Reshaping a minibinder for the Fe/S biogenesis protein NfuA

The target is NfuA from Eubacteriales, a protein involved in iron-sulfur cluster biogenesis. The sequence used here may represent a single domain.

Target sequence: MYEELEAVLDEHVRPLLWGDGGDMEVLEVEDGVVRFKLKGRCAGCPAADLTTEALIQSELVERVPGIRKAVLVQDISDELLDQARAIIRSHHGG

Starting minibinder, 63 residues: SMRETIKRFVALLEAYQAAWGAKIVQADRAYKEEGESEKYLKKYEAMYNEIVSLINWLKEILQ

Predicted complex (target, then binder):
Amino acid sequence: MYEELEAVLDEHVRPLLWGDGGDMEVLEVEDGVVRFKLKGRCAGCPAADLTTEALIQSELVERVPGIRKAVLVQDISDELLDQARAIIRSHHGG
Amino acid sequence: SMRETIKRFVALLEAYQAAWGAKIVQADRAYKEEGESEKYLKKYEAMYNEIVSLINWLKEILQ
Repeated sequence: MYEELEAVLDEHVRPLLWGDGGDMEVLEVEDGVVRFKLKGRCAGCPAADLTTEALIQSELVERVPGIRKAVLVQDISDELLDQARAIIRSHHGG
Repeated sequence: SMRETIKRFVALLEAYQAAWGAKIVQADRAYKEEGESEKYLKKYEAMYNEIVSLINWLKEILQ
């Protein structure tokens, strides 16, 4: 199952991401739905991630039999959250 | 300056808030219309609520 998916990703998707210093990782494939996360992308591009989701879905649906949908599992880095929390604590704790 | 750093940070968090709003709509439809697991809807709702809280606190600091 994953071998054909990964081959398509390596050939048609990952080269585009590598050009921007990014990558992606498949988290699960269930019921024709691929769930994935993006890696190595610059913080500050959440809207670009949604555009990237649409592109990856188009490539996978076109090229991988049995895939009907691709869904980005969007996260925010722990570093960013910790920075926000630290700023808030310094103003409330002071 | 610390104030400018906080303003840029709020702008970035607001971009994540908007992206997660879209993910909530997507996950809600998947759950209700396609019978997919509710776990992703719950995940995104929790993340959305946390980011909103952080944004509100940071904006209070700027005032």

The site runs from the target's strands, which carry E28, R35 and K69, through a loop spanning V73 to I76, to a helical stretch bearing L80, I87 and I88. Target residues P46 and E53 also border it. The binder covers this surface with two helices joined by a loop.

All structures and binding outcomes here are computed predictions, with no experimental measurement behind them. Each round mutates the best binder so far, called the reference, and is judged against it.

Round 1 applies L12->I, K43->Y and L58->W to the starting design, and computed binding drops sharply. In the reference, L12 rests against target P46 and L80, K43 forms a salt bridge with target D75, and L58 meets target I87 and I88. The variant cannot be placed reliably, so its contacts are unknown. Crowding by tryptophan and loss of the charge pair are both plausible causes.

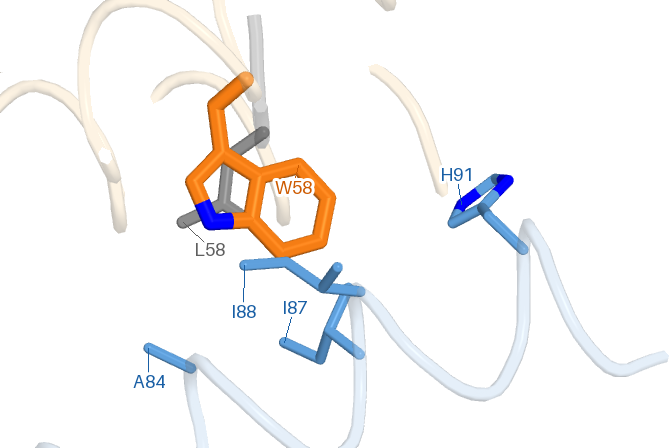
L58->W beside target A84, I87, I88 and H91, with the old side chain in gray, the new one in orange and target residues in blue. These views use one predicted model apiece and draw its polar contacts as dashes; the text follows the consensus of the predictions, so the two can differ.

Round 2 combines Y40->S, Y44->M and M47->Q, giving a poorer predicted binder. Binder Y40 normally hydrogen bonds to target E28 and lies against R35 and V73. Binder Y44 bonds to the target backbone at L72 and Q74, while binder M47 touches target D75. The new binding geometry is uncertain, but removing both tyrosines probably strips support from the second helix.

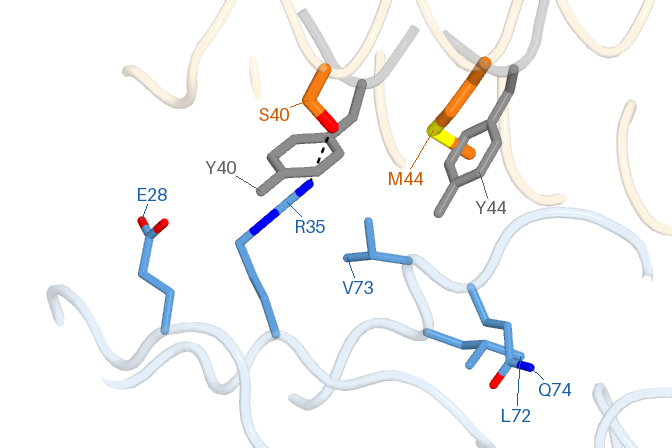
Y40->S and Y44->M with target E28, R35, L72, V73 and Q74.

In round 3, E50->D leaves computed binding about the same. Aspartate keeps the charge but is one carbon shorter, and this second-helix position loses its salt bridge to target R85. That bridge may contribute little, or shifts elsewhere, including a new hydrogen bond from binder K43 to the backbone of target Q74, may compensate. The reference keeps E50.

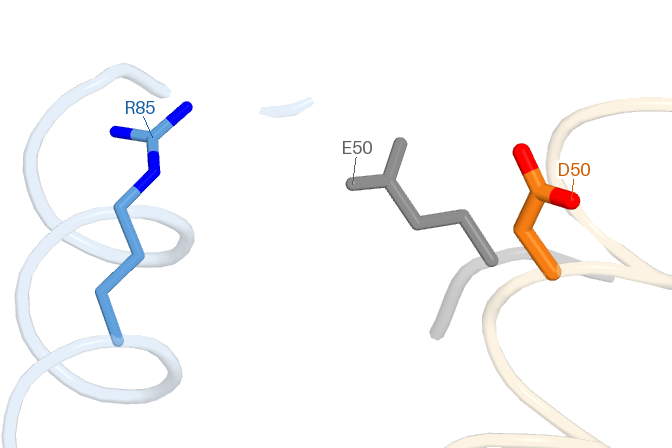
E50->D with target R85.

Round 4 introduces W57->E, which is predicted to stabilize the complex. The tryptophan, late in the second helix, lies against target I88 and H92. Glutamate still touches I88 and now hydrogen bonds to H92, suggesting that a polar partner suits this histidine better than a bulky ring does. The variant becomes the reference.

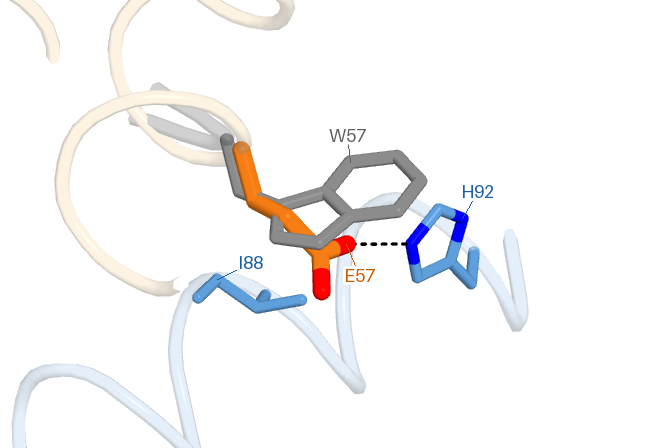
W57->E with target I88 and H92.

With A19->P in round 5, computed binding goes down. The alanine only grazes target P46 and Q74, whereas proline settles against P46, and binder I51 gains contact with target I76. These gains do not explain the result. A likely cause lies within the binder, since proline lacks the backbone hydrogen needed to continue the first helix's hydrogen bonding.

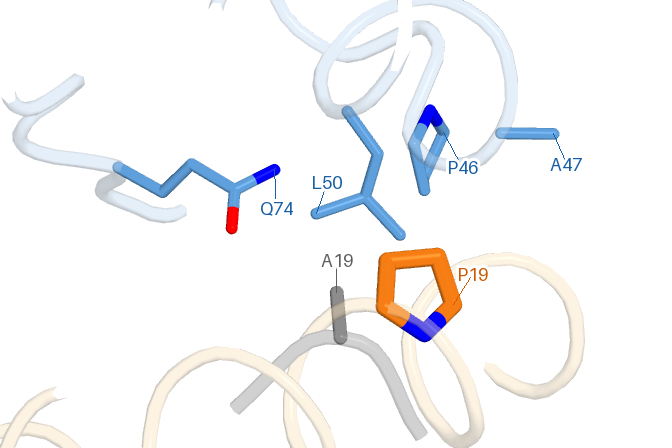
A19->P with target P46, A47, L50 and Q74.

Round 6 makes F9->V, A15->E and W20->F in the first helix, and the variant comes out far ahead in the prediction. Valine keeps contact with target Q83 and A84 but gives up L80 and I87. Binder E15, like the alanine before it, only skims the target. Binder F20 loses tryptophan's hydrogen bond to the target Q74 backbone and instead lies along Q74, D75 and I76.

Meanwhile, binder Y40, Y44 and M47 gain packing against target V73, Q74 and I76, respectively. Smaller side chains at binder positions 9 and 20 may let the second helix settle onto the target loop, although no single mutation can be credited. All three join E57 in the new reference.

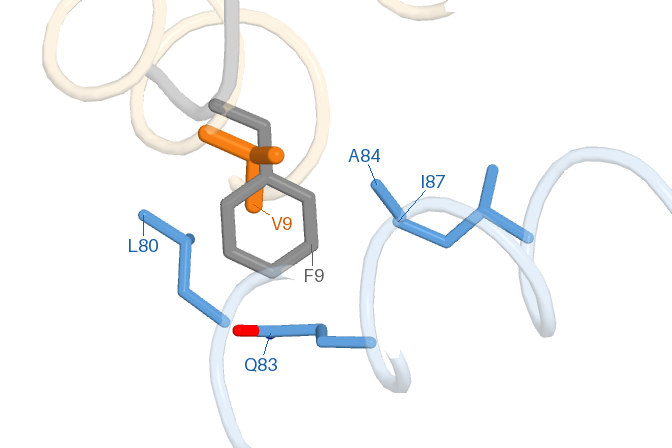
F9->V with target L80, Q83, A84 and I87.

Round 7 tests K23->L, which is predicted to diminish binding greatly. This first-helix lysine forms a salt bridge with target E53, hydrogen bonds to the backbone of target L72 and leans on target Q74. Leucine preserves only the Q74 contact. It can imitate lysine's hydrocarbon stem, but the charged tip appears to be what matters.

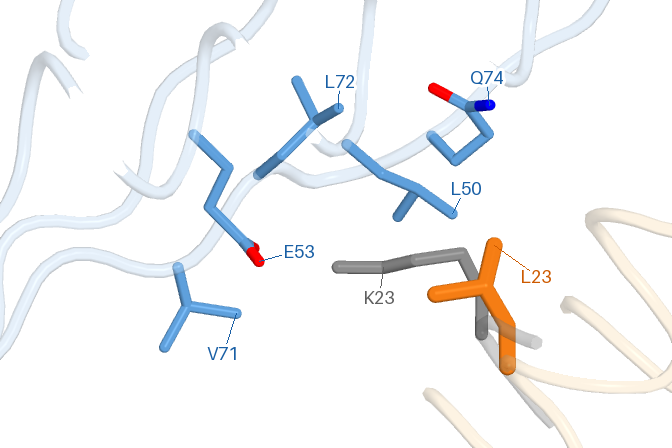
K23->L with target L50, E53, V71, L72 and Q74.

In round 8, V9->L, L13->S and L54->R together yield a much poorer predicted binder. Leucine at position 9 touches target Q83 but not A84, and serine scarcely reaches target L80, which binder L13 had covered. Arginine gives up binder L54's contact with target A84 and merely brushes I88. Weaker nonpolar packing along this target helix is a reasonable explanation, though each mutation's share is unknown.

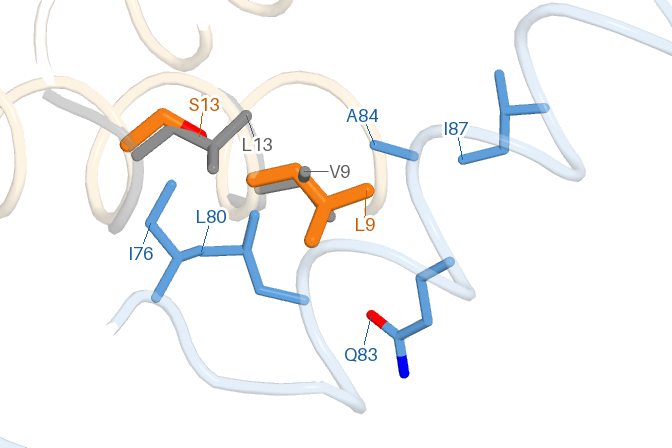
V9->L and L13->S with target I76, L80, Q83, A84 and I87.

Round 9 brings in L12->F, F20->R and E34->W, and computed binding falls steeply. In the reference, L12 touches target L80, F20 covers the target loop from Q74 to I76, and E34 pairs with target K69. No dependable arrangement emerges for the variant. Placing a charge near the loop's isoleucine while removing a salt bridge elsewhere could account for the loss.

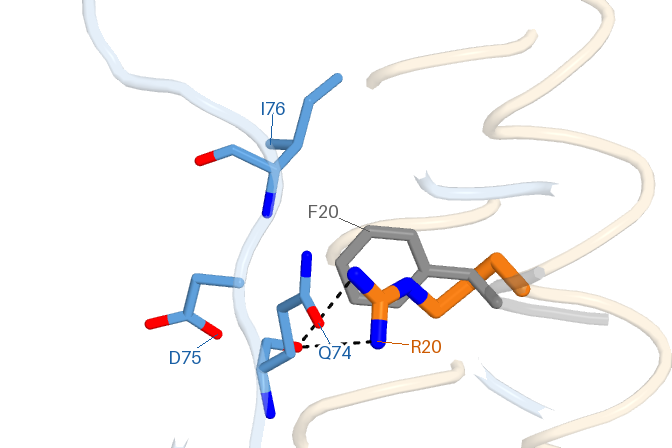
F20->R with target Q74, D75 and I76.

Round 10 joins Y44->M, E50->T and E57->M, a set predicted to destabilize the complex. Each mutation removes a polar link from the second helix: respectively, the hydrogen bond to the target Q74 backbone, the salt bridge to target R85 and the hydrogen bond to target H92. Binder M57 still touches target I88. Since losing the R85 bridge is tolerated in round 3, the other two mutations are the likelier causes.

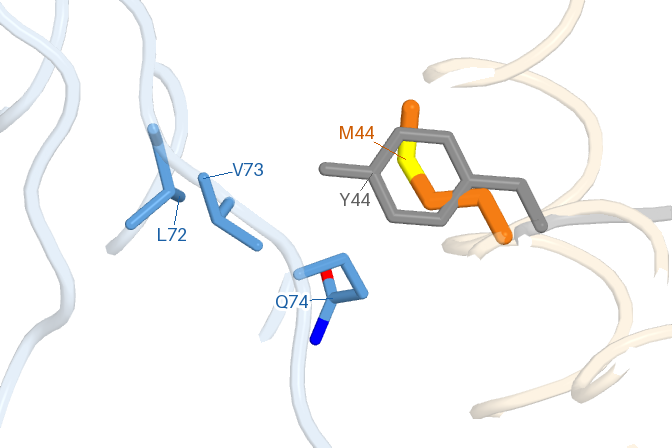
Y44->M with target L72, V73 and Q74.

The variant in round 11, Y16->E, comes out behind in the prediction. From the first helix, tyrosine hydrogen bonds to the backbone of target A43 and spreads across P46, I76 and L80. Glutamate finds a hydrogen bond to target Q74 but retains only I76 among the old partners. A short, charged side chain seems a poor exchange for a ring on this largely nonpolar patch.

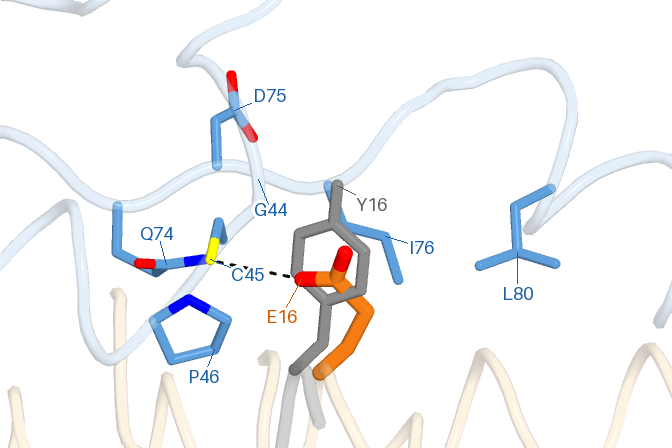
Y16->E with target G44, C45, P46, Q74, D75, I76 and L80.

Round 12 makes K23->F, and computed binding goes far down. Phenylalanine rests on target Q74 but can neither pair with E53 nor donate a hydrogen bond to the L72 backbone. New salt bridges from binder K39 and K43 to target E28 and D75 evidently do not make up the difference.

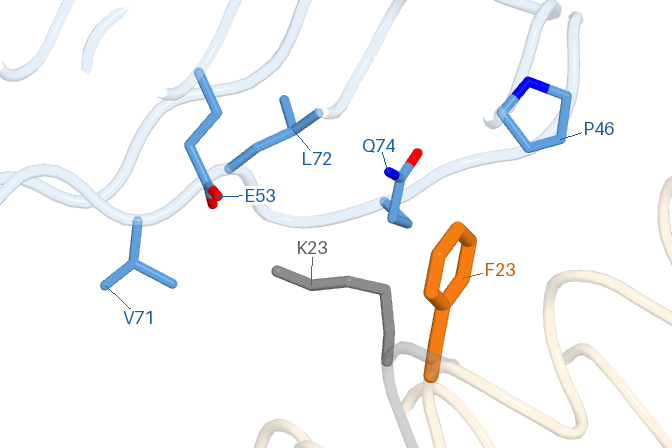
K23->F with target P46, E53, V71, L72 and Q74.

In round 13, K23->Y is predicted to destabilize the complex severely. Tyrosine both touches and hydrogen bonds to target Q74, yet the links to target E53 and L72 are again missing. Taken with leucine and phenylalanine, this suggests that neither bulk nor a hydrogen bond to another partner replaces lysine's positive tip.

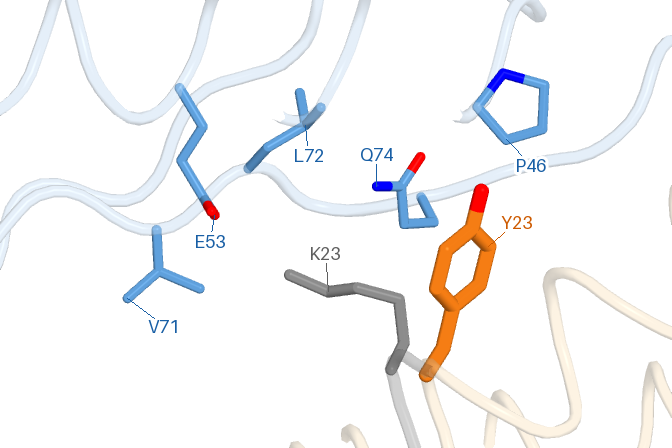
K23->Y with target P46, E53, V71, L72 and Q74.

Round 14 combines Q26->L, Y44->F and M47->W, which are predicted to diminish binding. Leucine loses glutamine's hydrogen bond from the first helix to target E53. Phenylalanine, lacking tyrosine's hydroxyl, loses the bond to the target Q74 backbone and touches V73 instead. Tryptophan keeps methionine's partners, target I76 and L81. The missing hydrogen bonds offer the simplest explanation, though the added bulk may also matter.

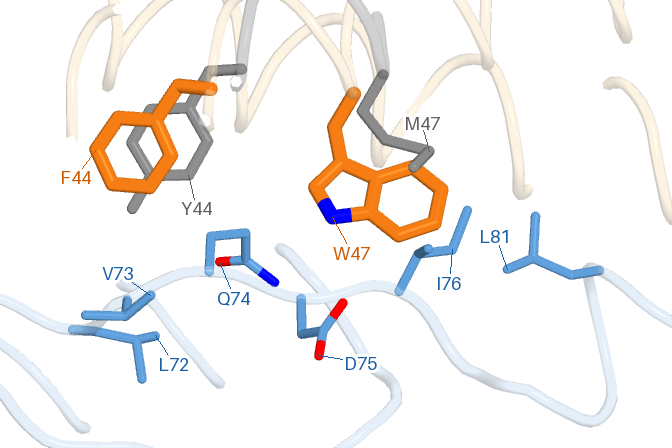
M47->W and Y44->F with target L72, V73, Q74, D75, I76 and L81.

With L12->Y in round 15, predicted binding is essentially unchanged. Both side chains lie against target L80, so this position appears to have room for a ring without profiting from it. The reference retains leucine.

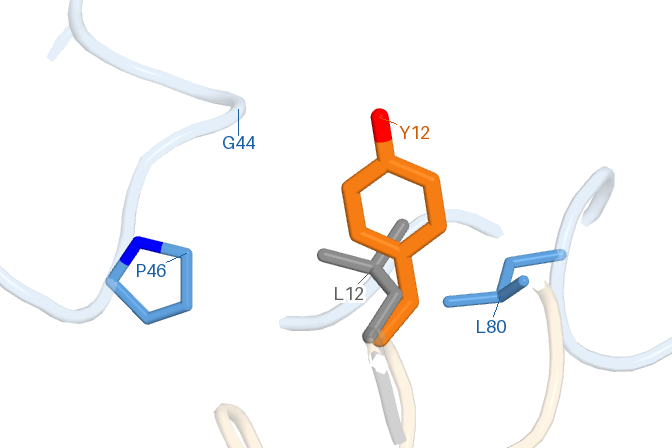
L12->Y with target G44, P46 and L80.

Round 16 tests Y44->V, producing a far poorer predicted binder. Tyrosine lies against target Q74 and bonds to its backbone, whereas valine makes no lasting contact with the target. Reach and a hydroxyl both seem valuable, consistent with the rounds that put methionine or phenylalanine here. Valine's low preference for helices may add to the cost.

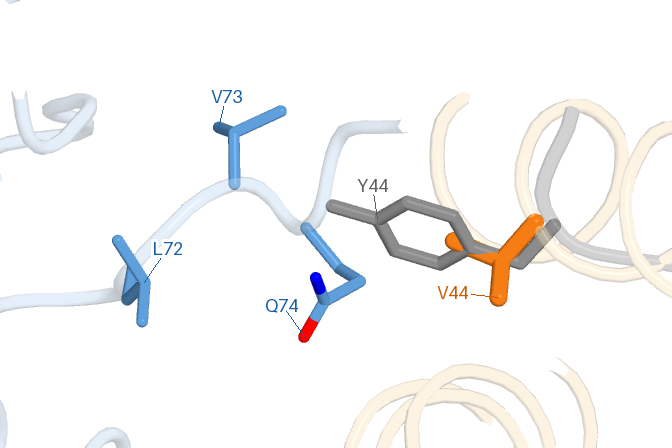
Y44->V with target L72, V73 and Q74.

In round 17, V9->Q, Y16->F and E36->W send computed binding down. Glutamine trades valine's packing on target Q83 and A84 for a hydrogen bond to Q83. Phenylalanine keeps tyrosine's nonpolar contacts and adds target G44, but cannot bond to the A43 backbone. In the binder's loop, tryptophan replaces salt bridges to target R35 and K69 with packing against V33, K69 and V71. The new contacts apparently fall short of the old, but the cost cannot be assigned to one mutation.

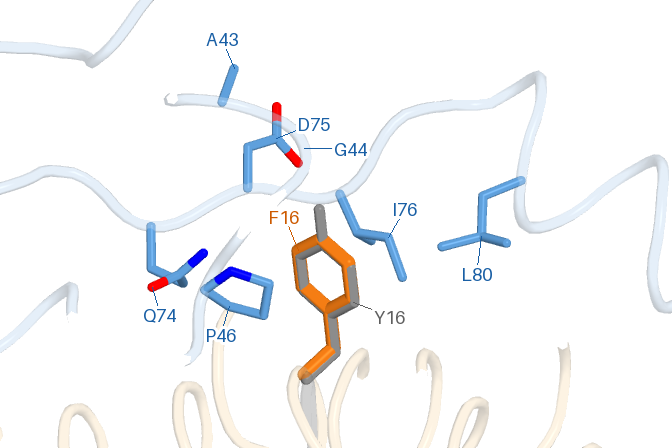
Y16->F with target A43, G44, P46, Q74, D75, I76 and L80.

Round 18 introduces A19->Q, and the variant lands far behind in the prediction. Alanine in this reference touches target Q74, and glutamine keeps that contact while adding P46. Elsewhere, binder V9 gains target L80 and binder M47 loses target L81. The contacts alone do not explain so large a drop. Since proline also fares worse, there may be little room here for anything larger than alanine.

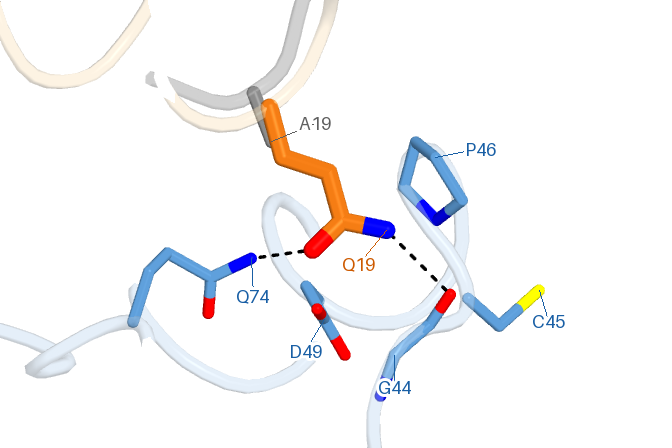
A19->Q with target G44, C45, P46, D49 and Q74.

The best design overall is the reference from round 6. It carries F9->V, A15->E, W20->F and W57->E, has a confidently modelled interface, and is a far better predicted binder than the start.

Final sequence: SMRETIKRVVALLEEYQAAFGAKIVQADRAYKEEGESEKYLKKYEAMYNEIVSLINELKEILQ

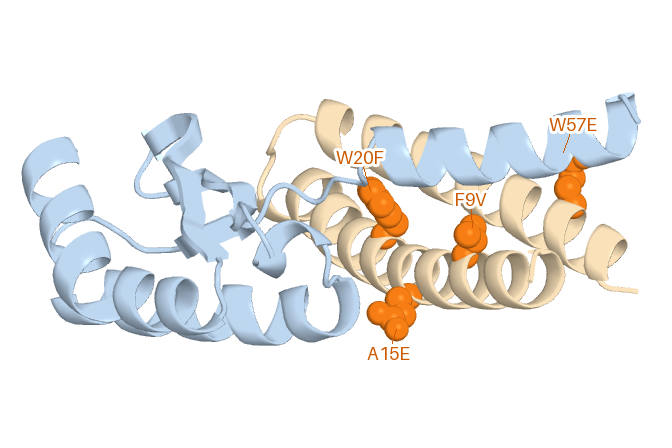
The whole final complex, with the target in pale blue, the binder in pale orange and side chains that differ from the start as orange spheres.

The predictions favor a binder that holds the target's L72 to I76 segment with both helices. The clearest preferences are for lysine at binder position 23, reaching target E53 and the L72 backbone, and tyrosine at binder position 44, bonding to the target Q74 backbone. They also favor tyrosine at position 16, across target P46, I76 and L80, and a small alanine at position 19. Glutamate at position 57 gives target H92 a polar partner.

Evidence from combined mutations is less direct, but supports valine at binder position 9, phenylalanine at 20, and leucines at 13, 54 and 58 along the target helix, with acidic residues at 34 and 36 facing the basic side chains on the target's strands. Binder position 12 tolerates tyrosine, and 50 tolerates aspartate. The predictions argue against uncharged replacements at 23, a short side chain at 44, glutamate at 16, and proline or added bulk at 19.